How can a binder grip a surface where oily patches lie among charges of both signs? This site on a GNAT superfamily N-acetyltransferase from Actinomycetota offers leucine, isoleucine and aromatic rings to pack against, but acidic and basic side chains surround them, and burying a charge without a partner is costly.

The target sequence is: MHTIRDLLSDGRQPGPEDVVPREPGPGDLGWIVQRNAALYAAEYGGNADYEGLVARIVADDAQDHDRALERVWIAESDGRPVGSVMCVRDEAPATARLRLLLVEPDARGLGIGDRLVTAVVGFARGAGYRDLVLWTNDVLSAARRVCRRHGFDLVAEKPHRSFGRDLVGQDGRLSLDAGIRG

The binder is a nanobody, which starts as: QVQLQESGGGLVMTGGSLRLSCAVSGRRSYDVSAAWFRQAPGKEREFVSGMSFLGGSTYSADSVKDRFTISRDKTKNTVYLQMNSLKPEDTAVYYCAAANRGPGTVYTEESDFRYWGQGTQVTVSS

Every structure and outcome here is a computed prediction, with no measurement behind it. Each variant is made from, and compared with, the best design so far, called the template. Mutations are always in the binder, whose binding loops are CDR1, CDR2 and CDR3, and target residues are marked as such.

Problem 1. In CDR3, T105 rests against target H160. What does T105N do?

Solution. The predicted effect is negative, and the variant cannot be placed reliably on the target. Asparagine is more polar than threonine and lacks its methyl group, so it may pack less well here.

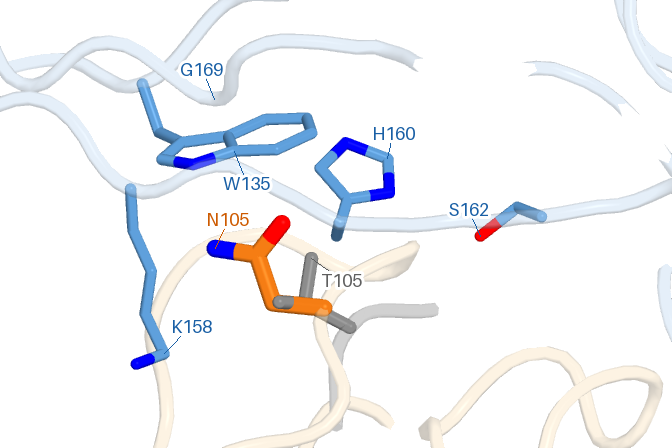
T105N near target W135, K158 and H160, with the old side chain gray, the new one orange and target residues blue. The close-ups each come from a single predicted structure, whose polar contacts are dashed; some don't hold up in repeat predictions, and the text doesn't count them.

Problem 2. D112 in CDR3 only grazes target K158. How does D112E fare?

Solution. The predicted effect is positive, and E112 enters the template. It forms a salt bridge with target K158, probably because one extra methylene brings the carboxylate within reach.

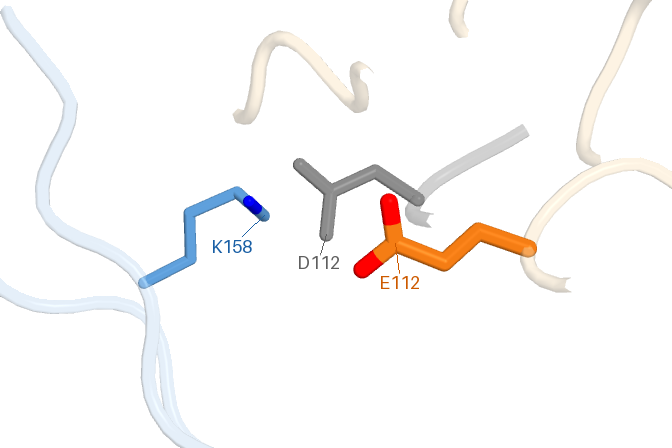
D112E beside target K158.

Problem 3. Within CDR3, A99 has no lasting target contact, P103 lies against target L53 and W135, and R114 leans on target E91 while hydrogen-bonding to its backbone. What follows from A99V+P103F+R114Y?

Solution. Together they have a negative predicted effect. F103 adds target Y50, Y114 keeps the packing without the hydrogen bond, and V99 remains uninvolved. Elsewhere, binder Y30 stops packing against target D60, and binder R101 nears the like charge of target R97. These costs may outweigh the gain, but no single mutation can be blamed.

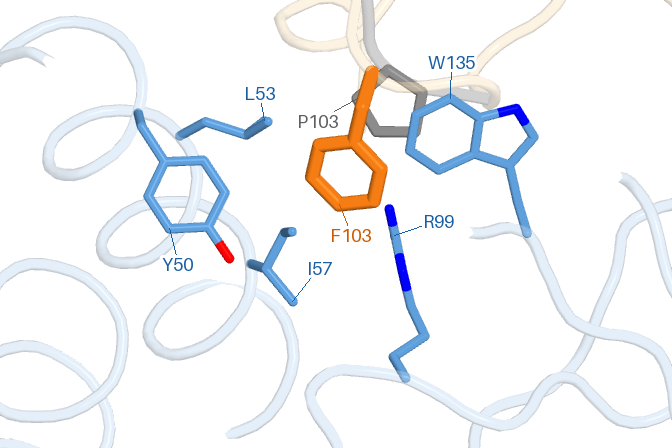
P103F among target Y50, L53 and W135.

Problem 4. S52 in CDR2 makes no consistent contact, while R114 holds target E91 by packing and a backbone hydrogen bond. What about S52A+R114Y?

Solution. The predicted effect is neutral, so the template stays. A52 finds no partner, Y114 lies against target E91 and A92, and binder R101 again approaches target R97. Broader packing may offset the lost hydrogen bond.

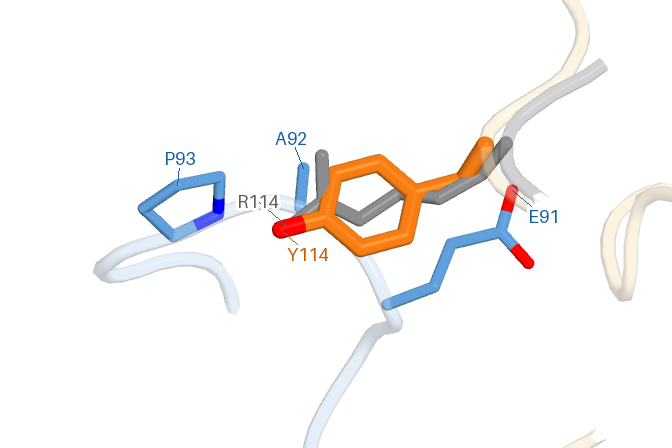
R114Y beside target E91, A92 and P93.

Problem 5. Y30 in CDR1 lies along target helix residues L53, R56, I57 and D60, hydrogen-bonding to the backbone of that arginine. R101 in CDR3 brushes target R97 and D171. How does Y30W+R101T compare?

Solution. The predicted effect is strongly negative, with no dependable binding geometry. Tryptophan may fit the helix poorly, or threonine may sacrifice attraction to target D171; the pair cannot separate these explanations.

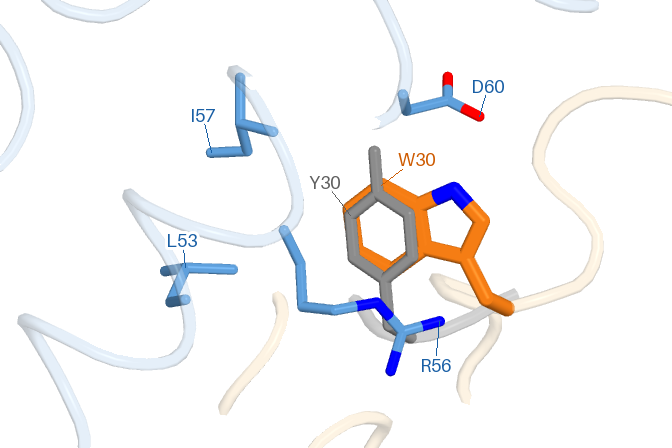
Y30W with target L53, R56, I57 and D60.

Problem 6. G102 in CDR3 makes glancing contact with target W135. What does G102A bring?

Solution. One added methyl has a large negative predicted effect, leaving the binder's placement uncertain. The loop probably needs either glycine's small size or its unusual backbone angles.

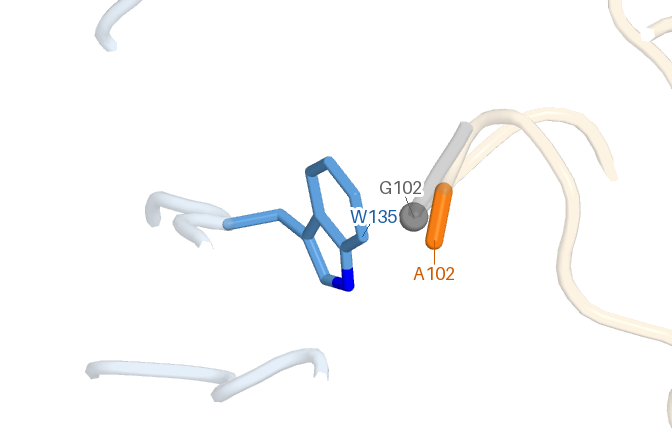
G102A next to target W135.

Problem 7. V32 in CDR1 has no regular partner, and P103 in CDR3 meets target L53 and W135. What results from V32L+P103F?

Solution. The pair's predicted effect is negative. L32 gains no steady contact, although F103 reaches target Y50, L53, I57, L100 and W135. This wider packing does not explain the decline.

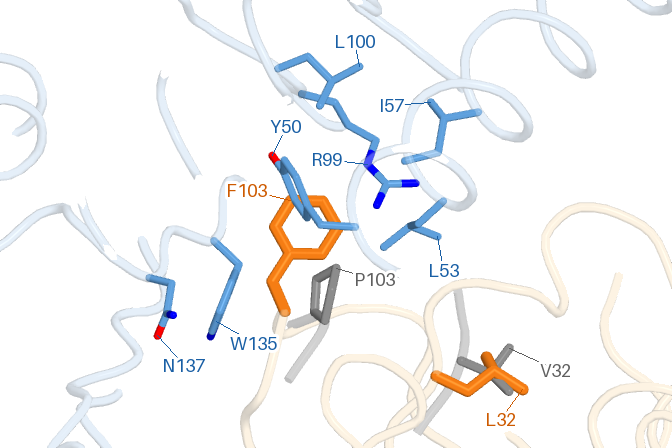
V32L+P103F with target Y50, L53, I57, L100 and W135.

Problem 8. R28 in CDR1 forms a salt bridge with target E70, touches target V88 and hydrogen-bonds to the backbone of target R89. P103 contacts target L53 and W135, while T105 hydrogen-bonds to that tryptophan and rests on target K158. What does R28L+P103F+T105V do?

Solution. The predicted effect is strongly negative, and no trustworthy arrangement emerges. Removing polar contacts from two loops at once may be responsible, though the individual contributions are unknown.

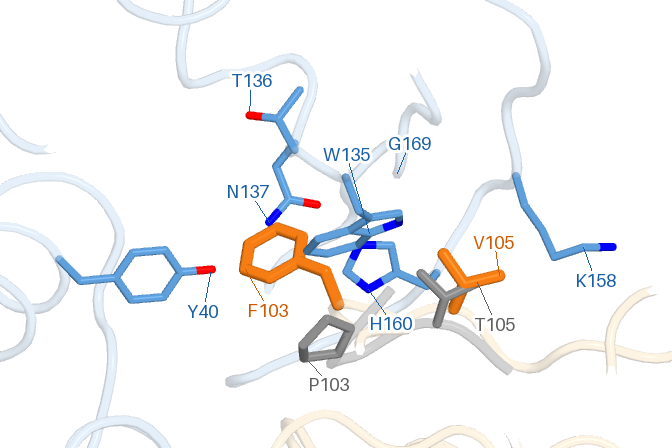
P103F+T105V, overlaid on the template's pose, near target W135, K158 and H160.

Problem 9. F53 in CDR2 lacks a steady contact, and N100 in CDR3 skims target D90 and E91. How does F53R+N100S fare?

Solution. A large negative effect is predicted, without a reliable model of the complex. Such sparse original contacts cannot explain it; altered loop shape is one possibility.

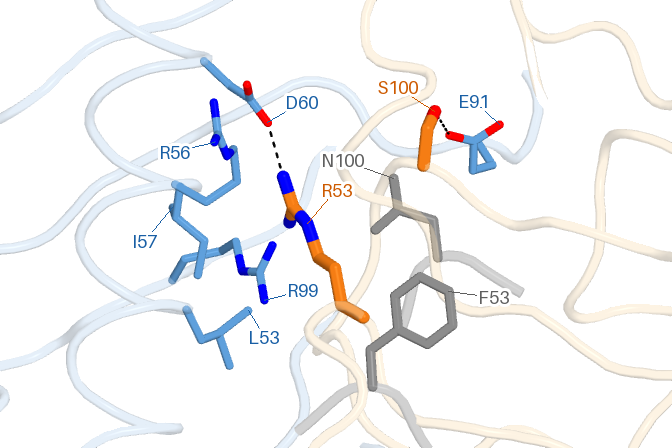
F53R+N100S with target L53, R56, E91 and R99.

Problem 10. Y107 in CDR3 lies against target K158. What happens with Y107F?

Solution. The predicted effect is negative, although F107 still meets target K158. Only the hydroxyl is gone, which suggests a polar role that the packing does not reveal.

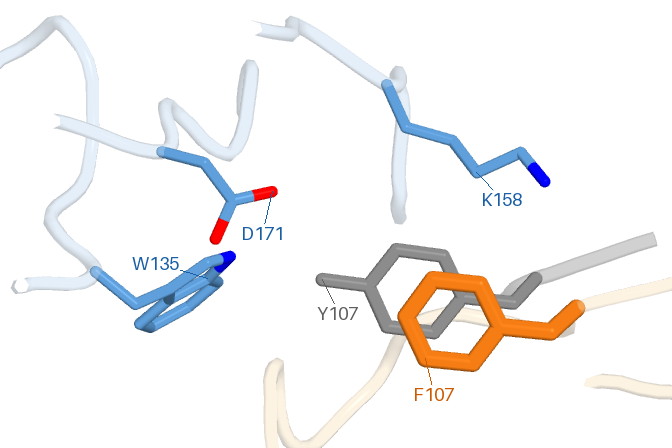
Y107F near target W135, K158 and D171.

Problem 11. P103 sits on the hydrophobic pair of target L53 and W135. What does P103E change?

Solution. Here the predicted effect is negative. E103 keeps target W135 and gains a salt bridge with target R99, but leaves target L53. Binder Y30 and D31 also lose that leucine, and Y30 loses target I57. The ion pair apparently cannot repay the lost packing.

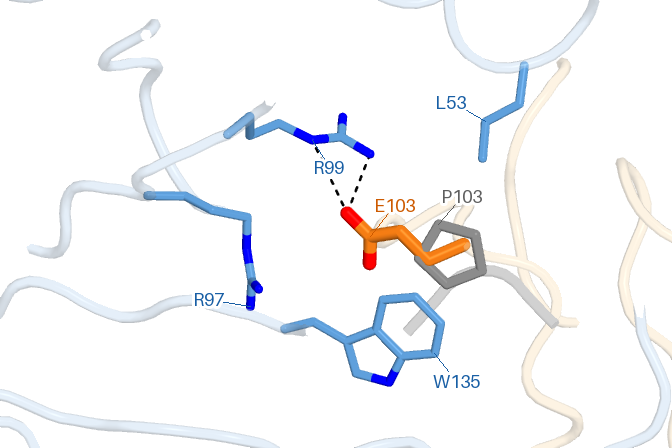
P103E among target L53, R97, R99 and W135.

Problem 12. The backbone of G104 in CDR3 hydrogen-bonds to target H160 and S162. How does G104R compare?

Solution. Its predicted effect is strongly negative, and the binder has no convincing placement. A backbone lying this close to the target strand probably leaves no room for arginine.

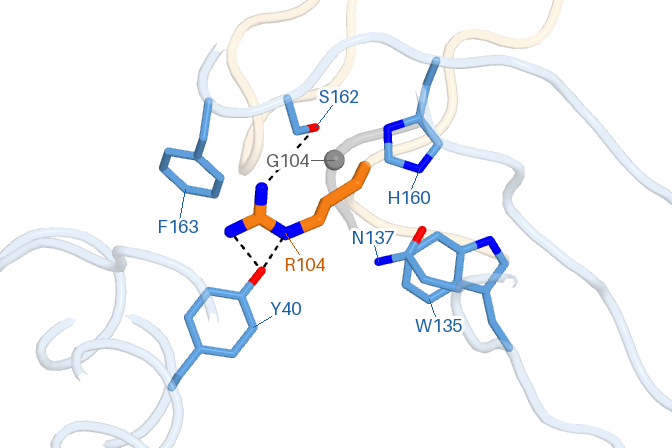
G104R near target H160, S162 and F163.

Problem 13. R27 in CDR1 forms salt bridges with target D60, D64 and E70, also packing against target D64 and bonding to its backbone, with target R89 nearby. A99 has no steady partner, and G102 grazes target W135. What follows from R27F+A99V+G102R?

Solution. The combination has a large negative predicted effect and no dependable pose. Replacing G102 could suffice, given the alanine result, and removing arginine from an acidic cluster may add to the cost.

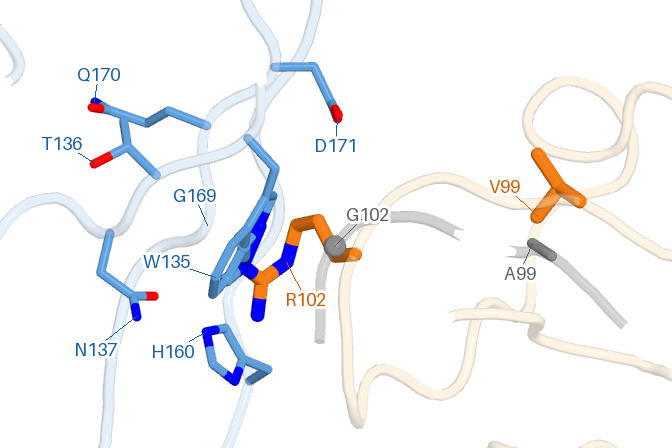
A99V+G102R with target W135, H160 and D171.

Problem 14. R28 engages target E70, V88 and R89, while P103 rests on target L53 and W135. What about R28Y+P103Y?

Solution. The predicted effect is negative, and the geometry is too uncertain to assign contacts. Two new rings may be hard to accommodate together.

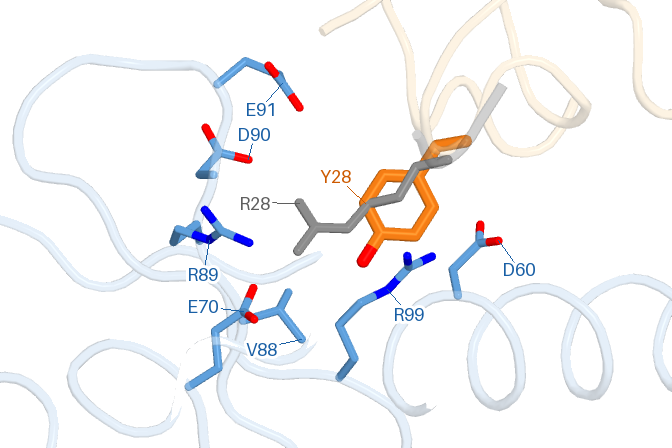
R28Y near target E70, V88 and R89.

Problem 15. R28 contacts target E70, V88 and R89. D31, also in CDR1, touches target L53 and pairs with the charge of target R99, while R114 holds target E91. What does R28L+D31V+R114Y do?

Solution. The predicted effect is positive, and all three mutations join the template. The binder shifts: L28 meets target R56, V31 has no steady contact, and Y114 covers target E91 and A92. Binder Y30 leaves target L53, R56 and I57, while binder S29 takes up the latter two and hydrogen-bonds through its backbone to target D60. The gain may come from this reseating of CDR1, which cannot be assigned to one mutation.

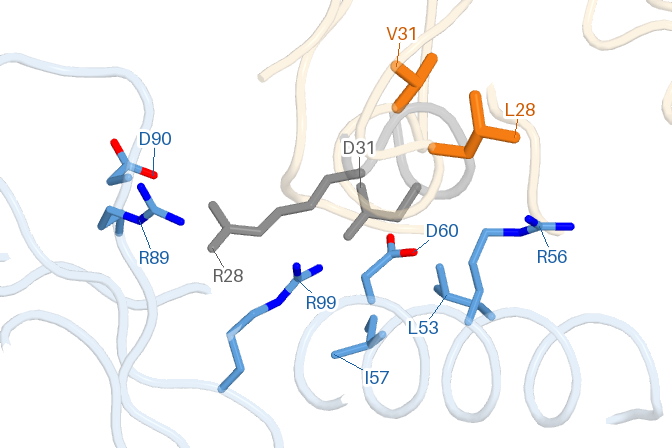
R28L+D31V with target L53, R56, D60 and R99.

Problem 16. In this template, P103 touches target L53 and W135, and T105 touches target K158 and H160. How does P103F+T105V fare?

Solution. A positive effect is predicted, and both are carried forward. F103 adds target Y50 and V105 adds target W135, although binder G104 loses its hydrogen bond to target H160. Greater hydrophobic coverage plausibly helps. The same pair accompanied a large decline in Problem 8, so the surrounding sequence seems to matter.

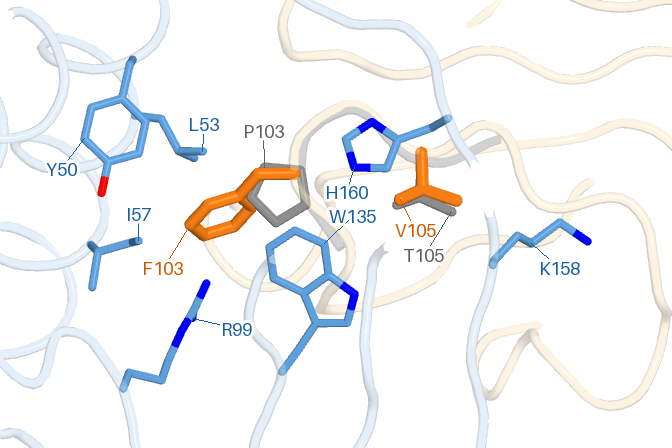
P103F+T105V among target Y50, L53, W135, K158 and H160.

Problem 17. Neither S52 nor F53 in CDR2 contacts the target consistently. What results from S52A+F53R?

Solution. The predicted effect is positive, and the template takes both. A52 stays unengaged, but binder R53 and L54 gain packing against target L53 as binder V32 loses it. Arginine's aliphatic stem may cover the leucine while its charge stays in water, though neither mutation is tested alone.

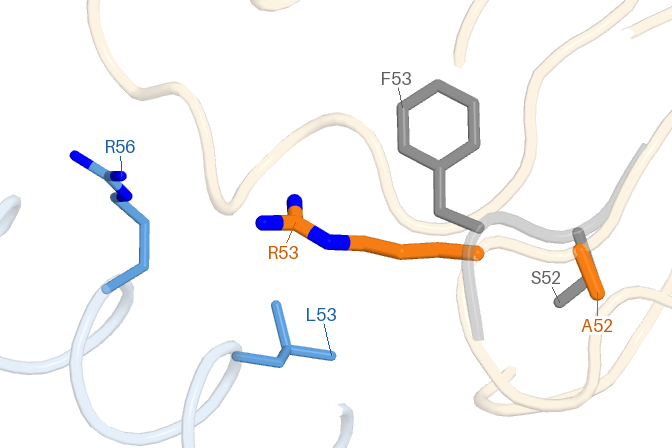
S52A+F53R near target L53 and R56.

Problem 18. F103 lies against target Y50, L53 and W135. What does F103P do?

Solution. The predicted effect is neutral, and the template keeps F103. Proline contacts target Y44, L53 and W135. Binder R101 loses packing against target R97 and W135 but also escapes the former's like charge, perhaps an even trade. This hints that V105 supplied much of the gain in Problem 16, although CDR2 has since changed.

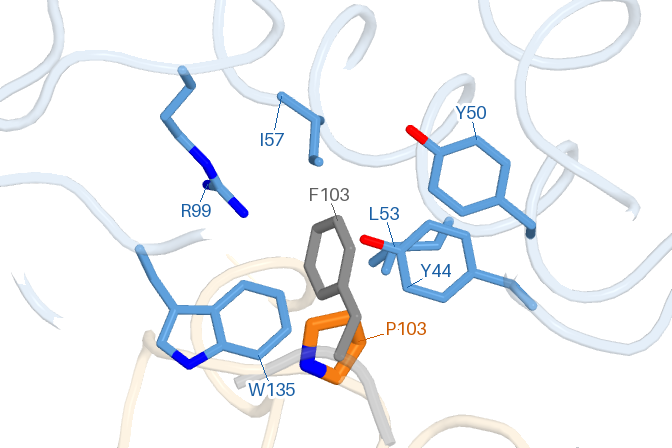
F103P among target Y44, Y50, L53 and W135.

The best design overall is the variant from Problem 17, which carries R28L+D31V+S52A+F53R+P103F+T105V+D112E+R114Y. It is predicted to be far better than the start, with moderate confidence in the modelled interface.

Its sequence is: QVQLQESGGGLVMTGGSLRLSCAVSGRLSYVVSAAWFRQAPGKEREFVSGMARLGGSTYSADSVKDRFTISRDKTKNTVYLQMNSLKPEDTAVYYCAAANRGFGVVYTEESEFYYWGQGTQVTVSS

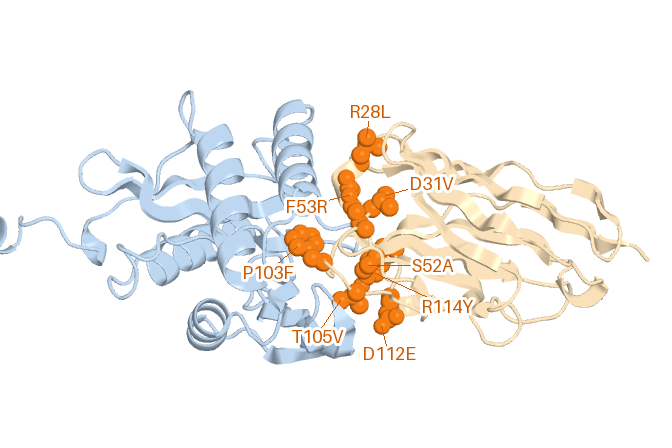
The whole final complex, with the target pale blue, the binder pale orange and side chains that differ from the start as orange spheres.

The predictions favor a binder that covers the hydrophobic patches and pairs with the charges around them. Binder R53 and L54 cover target L53, phenylalanine or proline at 103 spans target L53 and W135, and valine at 105 packs among target W135, K158 and H160. Target K158 is best served by the longer acid, glutamate, at binder 112 and by tyrosine at 107, which also hydrogen-bonds to target W135 in the final model. Binder R27 pairs with target D64 and E70, binder R101 with target D171, and framework K74 with target D49. Binder L28 and S29 seat CDR1 on the target helix, while binder Y114 and Y115 rest on target E91.

The predictions also favor keeping glycine at binder 102 and 104, and avoiding glutamate at 103, asparagine at 105 and phenylalanine at 107. An added contact is no guarantee of a better predicted design, and mutations that fare poorly in one template can be worth revisiting once a neighboring loop has moved.